# Editing a minibinder against a Caspase-1-A-like protein

Target, Caspase-1-A-like from Percomorphaceae: MEAIASVMYPICFYYELNKIRVKFVDSANKELIKELLDGLLEVGVLNDGQKDSILEENPSTKDKARALIDTVRRKGDDASRKMIALLQSRDQTLYDSFGLSSGKPAQPGNATL

Starting binder, 80 residues: SEAFYEMFKRMLKQIKRIYRAVKKNINDEEFLRRLFELKKKVEKVLREIKSGEIDDEDILDEIFIEFYEELLEIIKEILQ

Backbone model:
């Protein structure tokens, strides 16, 4: 059984974001959304146009949060991994509340990831 | 759709790895059957993405979550 468990634990970050979506939307505030957008721009997941669209086309904080997480998920698993890493680094308490068992966050090789 | 194609390919590889591990360590016919049928569903979706038969991202999202949850359920039952 241990041999099977070791084979079965590749993490799907796309699915992990799906699991936390409702709680993320319910819990996100304007400051967290701004910090996530800035971080996602810095690591290349979003461009300036996408950041602007999320902020301008979504009137409520909850709508901004929905647009943010859905945009990242649709960019794939690597983009999703980067968002989870940013959540952990920018709001450890909220991250812990999600109950994720991910042991393999992306490690930045340089500060400019 | 390129991102979904790669994610479904990864799921297919994961299913194949699990199938081999189950066959080698447990050899339970029902788990192997369930894994084989899920593998076939994923292979069908991969063909449909490549042919352009499916290109709606909302549909692909629903399918991916459904198949991945089925895989996780099989894993949970194996590990009980």
């Amino acid at each position: 059984m241990e041999a099977i468990a070791s084979v079965m634990y590749p993490i799907c970050f796309y699915y992990e974001l799906n699991k936390i979506r409702v709680k993320f939307v319910d819990s996100a505030n304007k400051e967290l959304i701004k910090e996530l957008l800035d971080g996602l721009l810095e690591v290349g997941v979003l461009n300036d146009g996408q950041k602007d669209s999320i902020l301008e086309e979504n009137p409520s904080t909850k709508d901004k949060a929905r647009a943010l997480i859905d945009t990242v998920r649709r960019k794939g698993d690597d983009a999703s991994r980067k968002m989870i890493a940013l959540l952990q680094s920018r709001d450890q308490t909220l991250y812990d509340s999600f109950g994720l068992s991910s042991g393999k966050p992306a490690q930045p090789g340089n500060a400019t990831l | 759709s390129e991102a979904f194609y790669e994610m479904f390919k990864r799921m297919l590889k994961q299913i194949k790895r699990i199938y081999r591990a189950v066959k080698k360590n447990i050899n339970d016919e029902e788990f192997l059957r369930r894994l084989f049928e899920l593998k076939k569903k994923v292979e069908k979706v991969l063909r449909e993405i490549k042919s352009g038969e499916i290109d709606d991202e909302d549909i692909l999202d629903e399918i991916f979550i459904e198949f991945y949850e089925e895989l996780l359920e099989i894993i949970k039952e194996i590990l009980q």

The site combined a hydrophobic stretch near the target's N-terminus (M1, I4, A5, M8), a central patch (P10, C12, Y14, Y15) and a charged edge (R73, R74, D77). The starting binder lay across it using helices 1 and 3.

All structures here were computed, and every effect on binding was a judgement drawn from how the predicted interface was rated, with nothing measured. Each candidate was compared with its parent, the best design up to that point, and its edit was kept only if predicted binding improved.

## 1. F64Y

Binding was predicted to weaken if F64Y was introduced into the binder. In the parent, F64 on helix 3 rested against target C12 and Y14. The tyrosine version could not be placed reliably on the target, so its contacts were unknown. One possibility is that the added hydroxyl was costly to bury in a spot suited to a nonpolar ring.

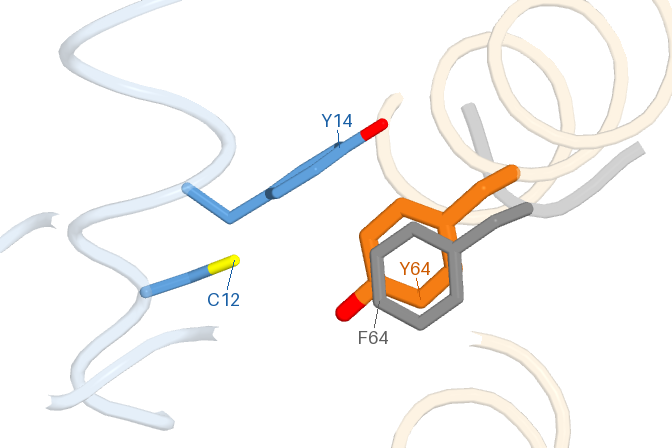
F64Y beside target C12 and Y14, with the old side chain in gray, the new one in orange and target residues in blue. The close-ups each come from a single predicted structure, whose polar contacts are dashed; some don't hold up in repeat predictions, and the text doesn't count them.

## 2. R10H

Once R10H was made, the modelled interaction stayed about as strong as the parent's. R10 on binder helix 1 had formed a salt bridge with target D77, whereas the shorter, mostly neutral histidine found no lasting partner. Binder F4 and M7 lost their packing against target R74 and D77 respectively, while binder E57 settled against R74. The salt bridge appeared dispensable in this setting.

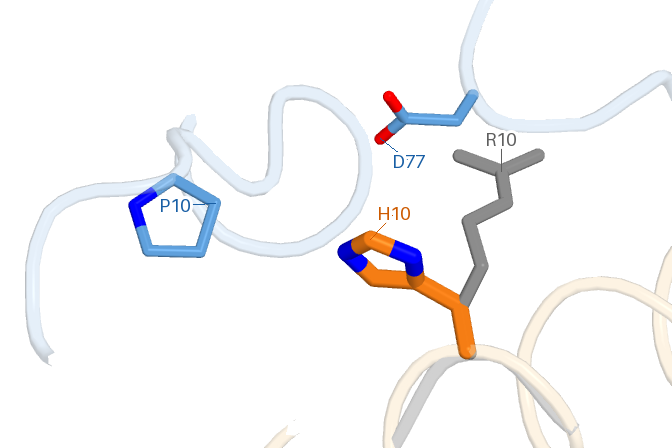
R10H shown with target P10 and D77.

## 3. N25H

The predicted consequence of N25H was preserved binding. Asparagine and histidine at this helix 1 position both lay against target I4. Exchanging a polar amide for a polar ring apparently offered that aliphatic side chain nothing new.

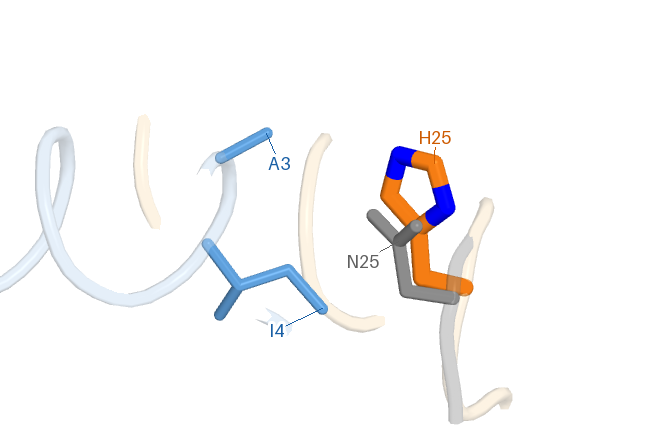
N25H shown with target A3 and I4.

## 4. A21G

Incorporating A21G left computed affinity essentially unaltered. The alanine on binder helix 1 only grazed target I4, as did the glycine, and binder R17 gained contact with target V7. Glycine tends to destabilize helices, but the missing methyl group had probably contributed little to the interface.

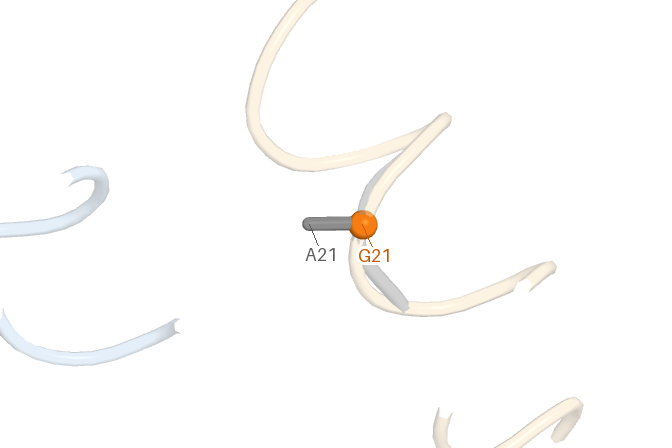
A21G, with the old binder laid onto the new pose and no target residue near enough to draw.

## 5. F4I

With F4I in place, the target was predicted to be engaged about as well as by the parent. The phenylalanine near the start of binder helix 1 had leaned on target Y14 and R74, while the smaller isoleucine merely brushed Y14. This suggested that the ring's packing was not a major support.

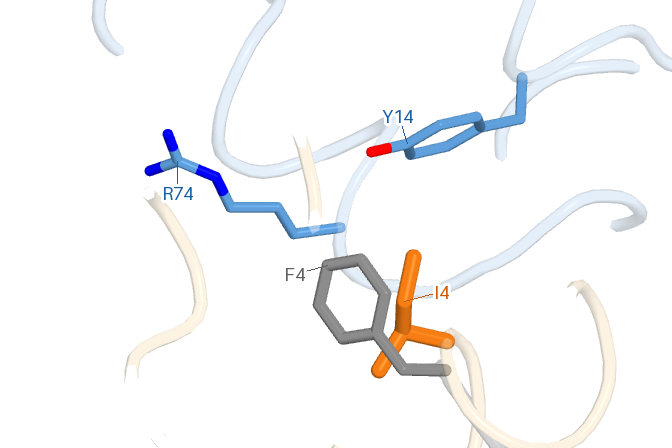
Binder edit F4I shown with target Y14 and R74.

## 6. E73W

If E73W was introduced, binding was predicted to improve. The glutamate on binder helix 3 had made no persistent contact, but the tryptophan reached P108 in the target's C-terminal tail. Proline rings sit well against aromatic faces, so the gain plausibly came from extending the interface onto this loop. E73W was carried forward into the new parent.

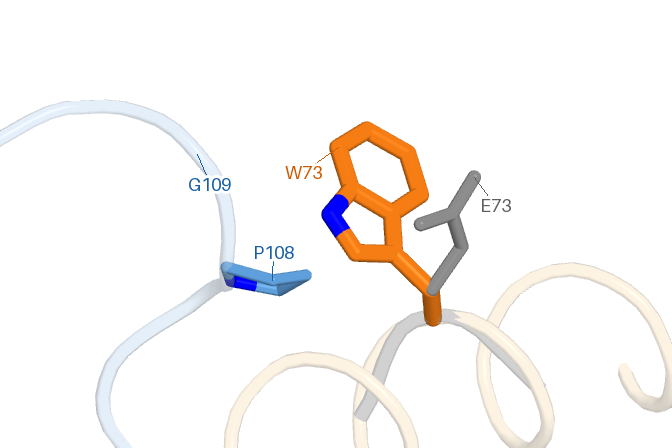
E73W near target P108 and G109, with the old binder laid onto the new pose.

## 7. D61L

Once D61L was made, the predicted interaction was severely undermined. D61 on binder helix 3 had hydrogen-bonded to target Y14 and formed salt bridges with target R73 and R74. No dependable arrangement of the complex emerged for the leucine version. Leucine has a similar branched shape but no charge or side-chain hydrogen bonding, so loss of that polar network was the likely cause.

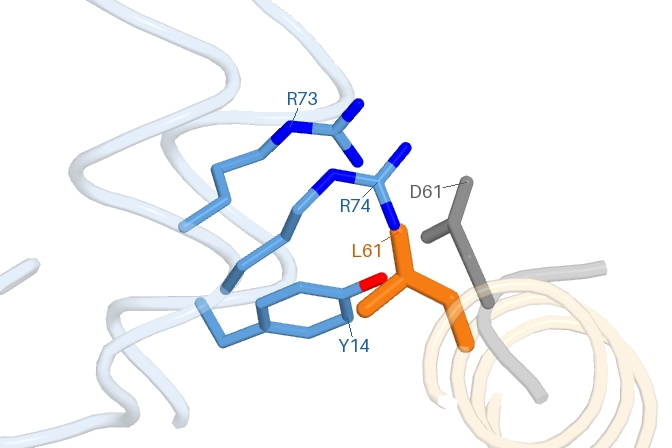
D61L shown with target Y14, R73 and R74.

## 8. Y68I

The computed consequence of Y68I was weakened binding. In this parent, Y68 on binder helix 3 spanned target P10, C12 and Y15, whereas isoleucine reached only Y15. Farther along the helix, binder I78 moved from target M8 to I4, which binder L79 also picked up. A short, branched side chain seemed unable to cover the central patch as the broad ring had.

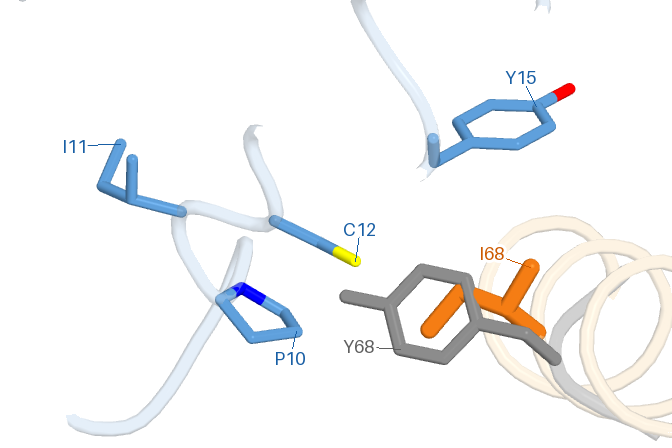
Y68I shown with target P10, I11, C12 and Y15.

## 9. I18V

Incorporating I18V was not expected to alter affinity appreciably. I18 on binder helix 1 had sat against target M8, and valine, one carbon smaller, made only glancing contact with target V7. The isoleucine's packing therefore seemed to add little.

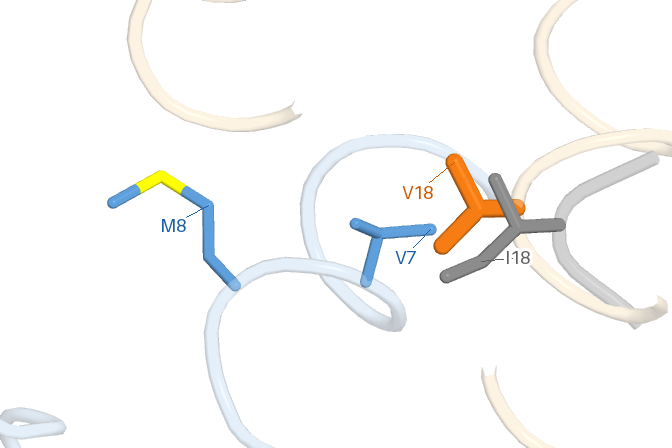
I18V shown with target V7 and M8.

## 10. I78L

With I78L in place, the modelled binder held the target about as well as the parent did. Near the end of helix 3, leucine retained the isoleucine's contact with target M8, although binder N25 slipped off target I4. Either aliphatic isomer appeared to suit the flexible methionine.

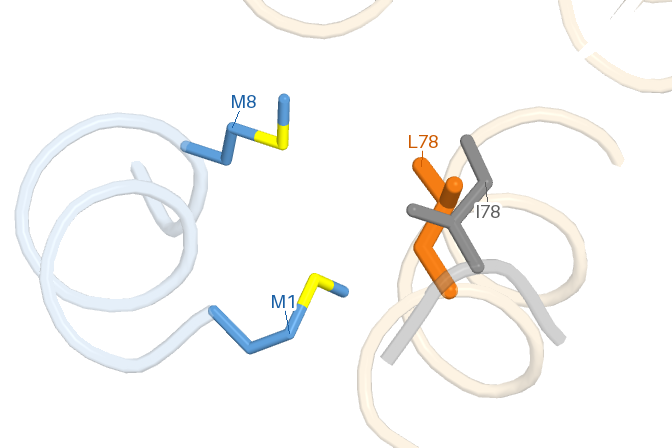
I78L shown with target M1 and M8.

## 11. I78Q

If I78Q was introduced, binding was expected to weaken. Glutamine gave up the isoleucine's contact with target M8 and found no stable alternative. New packing between binder I18 and target V7 did not make up for it. Since leucine had been tolerated, the amide's polarity was the probable problem beside this hydrophobic surface.

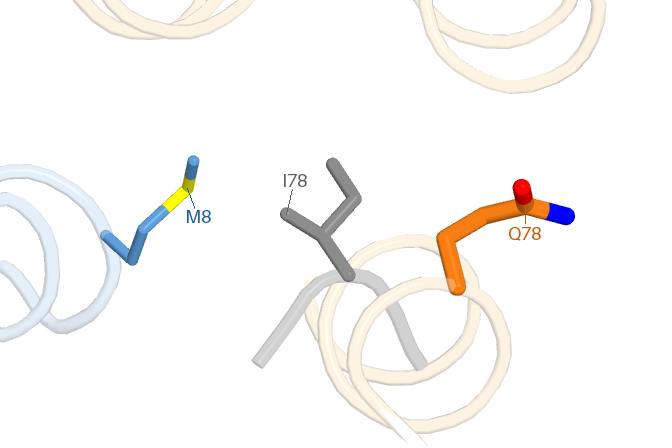
I78Q shown with target M8.

## 12. F64W

Once F64W was made, the computed interaction was undermined. Tryptophan kept the phenylalanine's contacts with target C12 and Y14 and added target Y15, but neighbouring binder I65 lost its hold on Y14. The larger ring may have disturbed a close fit. Together with F64Y, this suggested that the position had little tolerance for a bigger or more polar aromatic.

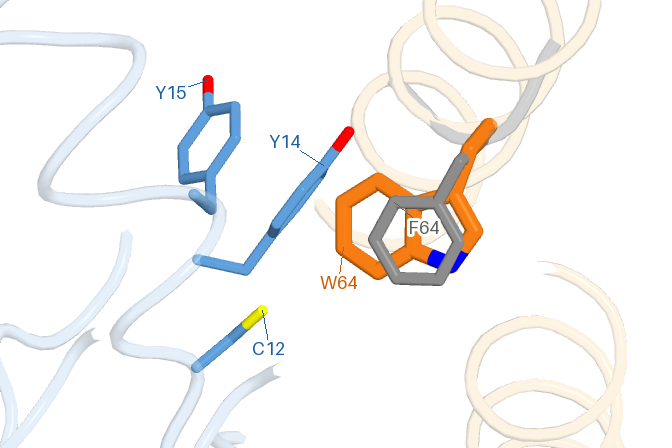
F64W shown with target C12, Y14 and Y15.

## 13. D61E

The consequence of D61E was weaker predicted binding. Glutamate preserved the hydrogen bond to target Y14 and the salt bridges with target R73 and R74, and it also lay against Y14. However, binder I65, one turn away, lost contact with target Y14, Y15 and N18. The extra methylene may have held this part of helix 3 off the surface, implying that length mattered as well as charge.

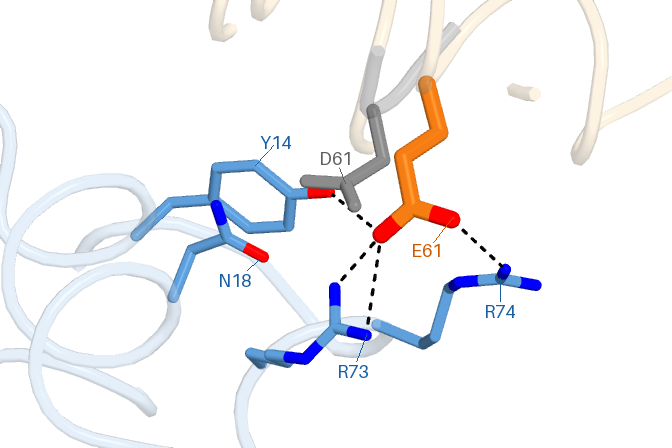
D61E shown with target Y14, N18, R73 and R74.

## 14. E57P

Incorporating E57P made little difference to predicted affinity. Glutamate and proline alike only skimmed target R74. The position lay at the beginning of binder helix 3, where proline's lack of a backbone NH is usually least disruptive, which may explain the tolerance.

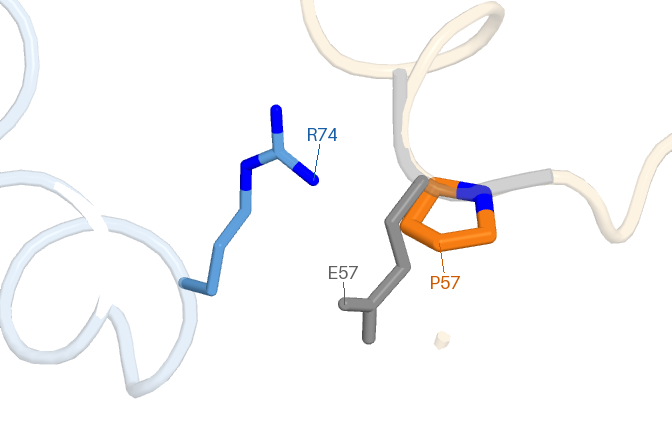
E57P shown with target R74.

## 15. I78F

With I78F in place, the target was predicted to be engaged less well than by the parent. Phenylalanine did not maintain the isoleucine's contact with target M8, and binder L79 came away from target Y9. Binder A21 gained packing with target I4 and binder E57 a salt bridge with target R74, without offsetting the loss. Taken with leucine and glutamine, this pointed to a need for aliphatic shape as well as hydrophobicity.

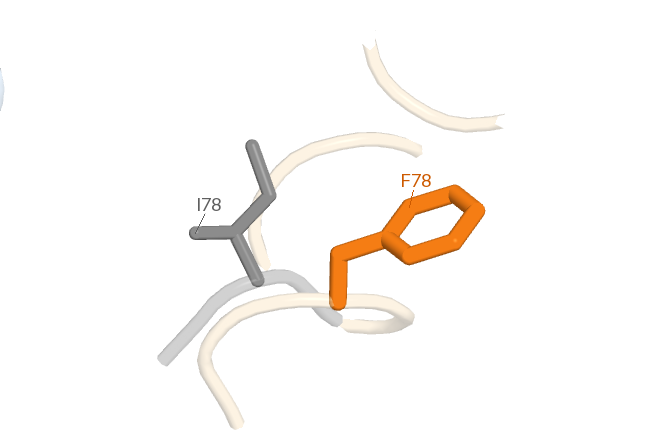
I78F, with the old binder laid onto the new pose and no target residue within drawing range.

## 16. A21L

Binding was computed to improve if A21L was introduced. In this parent the alanine on helix 1 had no consistent partner, and leucine reached target V7 and M8 only lightly. Elsewhere, binder R17 gained hydrogen bonds to the backbone of those residues and binder L72 met target Y9, while binder N25 left target I4.

Leucine's own contacts hardly explained the gain, which may have come from a change in how the helix was seated. A21L joined E73W in the parent.

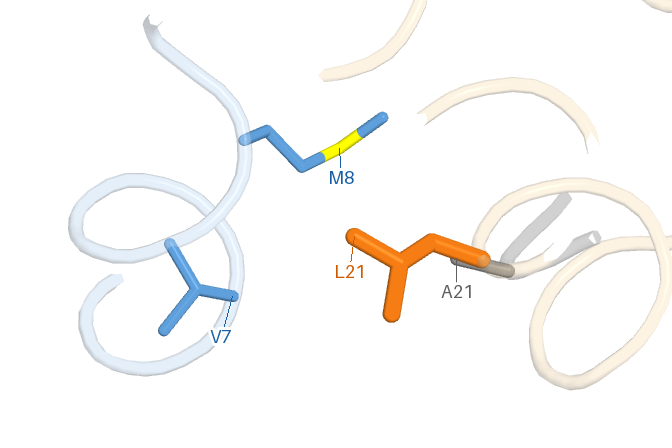
A21L shown with target V7 and M8.

## 17. L72M

Once L72M was made, the modelled interaction was greatly weakened. L72 on binder helix 3 had nestled among target Y9, P10, Y15 and P108, and methionine kept only Y9 and P10. Binder W73 also lost target P108, and binder R17 lost its hydrogen bonds to the backbone of target V7 and M8. Leucine's compact branch may have held the central patch and the tail together in a way that a flexible, unbranched chain could not.

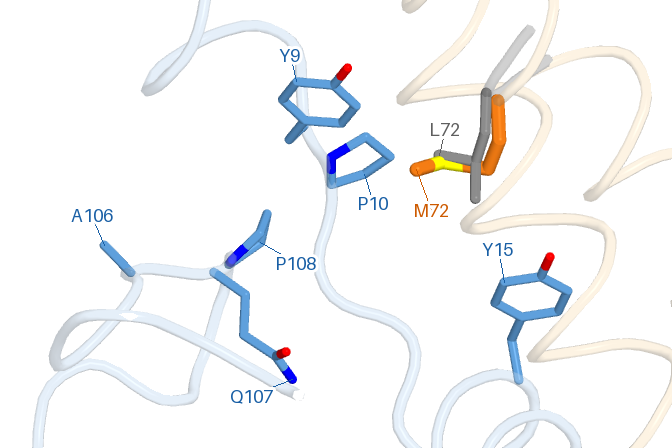
L72M shown with target Y9, P10, Y15 and A106 to P108.

## 18. I18L

The predicted consequence of I18L was strengthened binding. Isoleucine had only marginal contact with target M8 in this parent, whereas leucine fitted against target I4 and V7. Binder Q14 traded packing against target P10 for a hydrogen bond to the V7 backbone. Binder R17 gave up its hydrogen bonds to the backbone of target V7 and M8 to lie against target S6 and hydrogen-bond to it.

Valine, neutral in an earlier parent, branches next to the backbone as isoleucine does, so leucine's more distant branch may have reached the target helix better. I18L was kept.

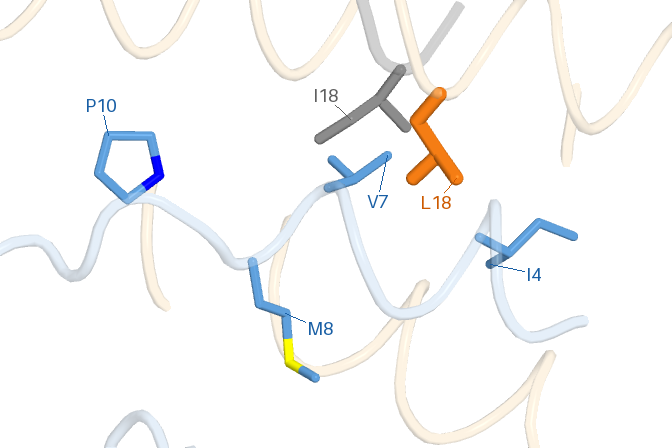
I18L shown with target I4, V7, M8 and P10.

## 19. D61V

Incorporating D61V sharply reduced computed affinity. The aspartate's hydrogen bond to target Y14 and salt bridge with target R73 gave way to faint contacts. Binder E69 and L72 both lost target P108, and E69 lost its hydrogen bond to the backbone of target G109, although binder I65 gained target Y15. As with leucine, a nonpolar side chain apparently could not replace the carboxylate, and the parent kept D61.

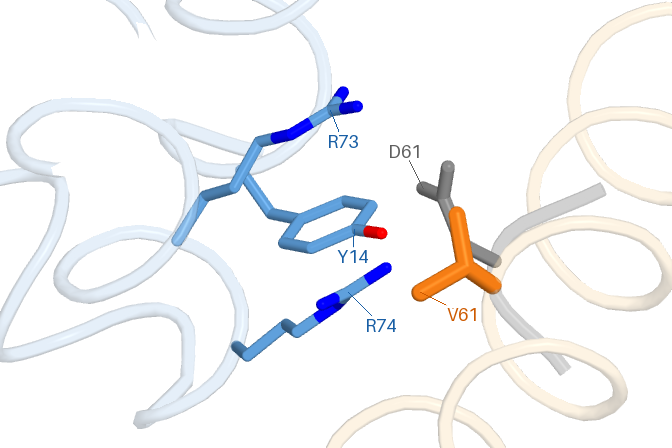
D61V shown with target Y14, R73 and R74.

## The resulting design

The best design overall was: SEAFYEMFKRMLKQIKRLYRLVKKNINDEEFLRRLFELKKKVEKVLREIKSGEIDDEDILDEIFIEFYEELLWIIKEILQ

It carried I18L, A21L and E73W. It was predicted to bind far better than the starting design, and its interface was modelled with confidence.

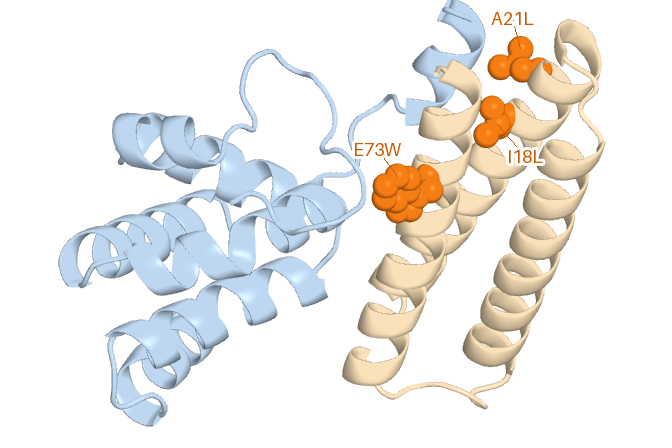
The final complex, with the target in pale blue, the binder in pale orange and side chains that differ from the start as orange spheres.

## What this target wants from a binder

The predictions favored an interface carried by binder helix 3. Position 61 needed aspartate, short and charged, facing target Y14 and R73. Phenylalanine at 64 and tyrosine at 68 covered the patch around target C12, Y14 and Y15, while leucine at 72 linked target Y15 and P108. Position 78 suited isoleucine or leucine against the target's hydrophobic N-terminal stretch.

Predicted gains came from fitting hydrophobic side chains around that core: tryptophan at binder position 73 against target P108, and leucines at 18 and 21, which ended up along target A3, I4 and V7. Binder positions 4, 10, 25 and 57 each tolerated the one replacement tried.

The predictions argued most strongly against nonpolar residues at binder position 61 and methionine at 72. They also disfavored glutamate at 61, larger aromatics at 64, isoleucine at 68, and glutamine or phenylalanine at 78.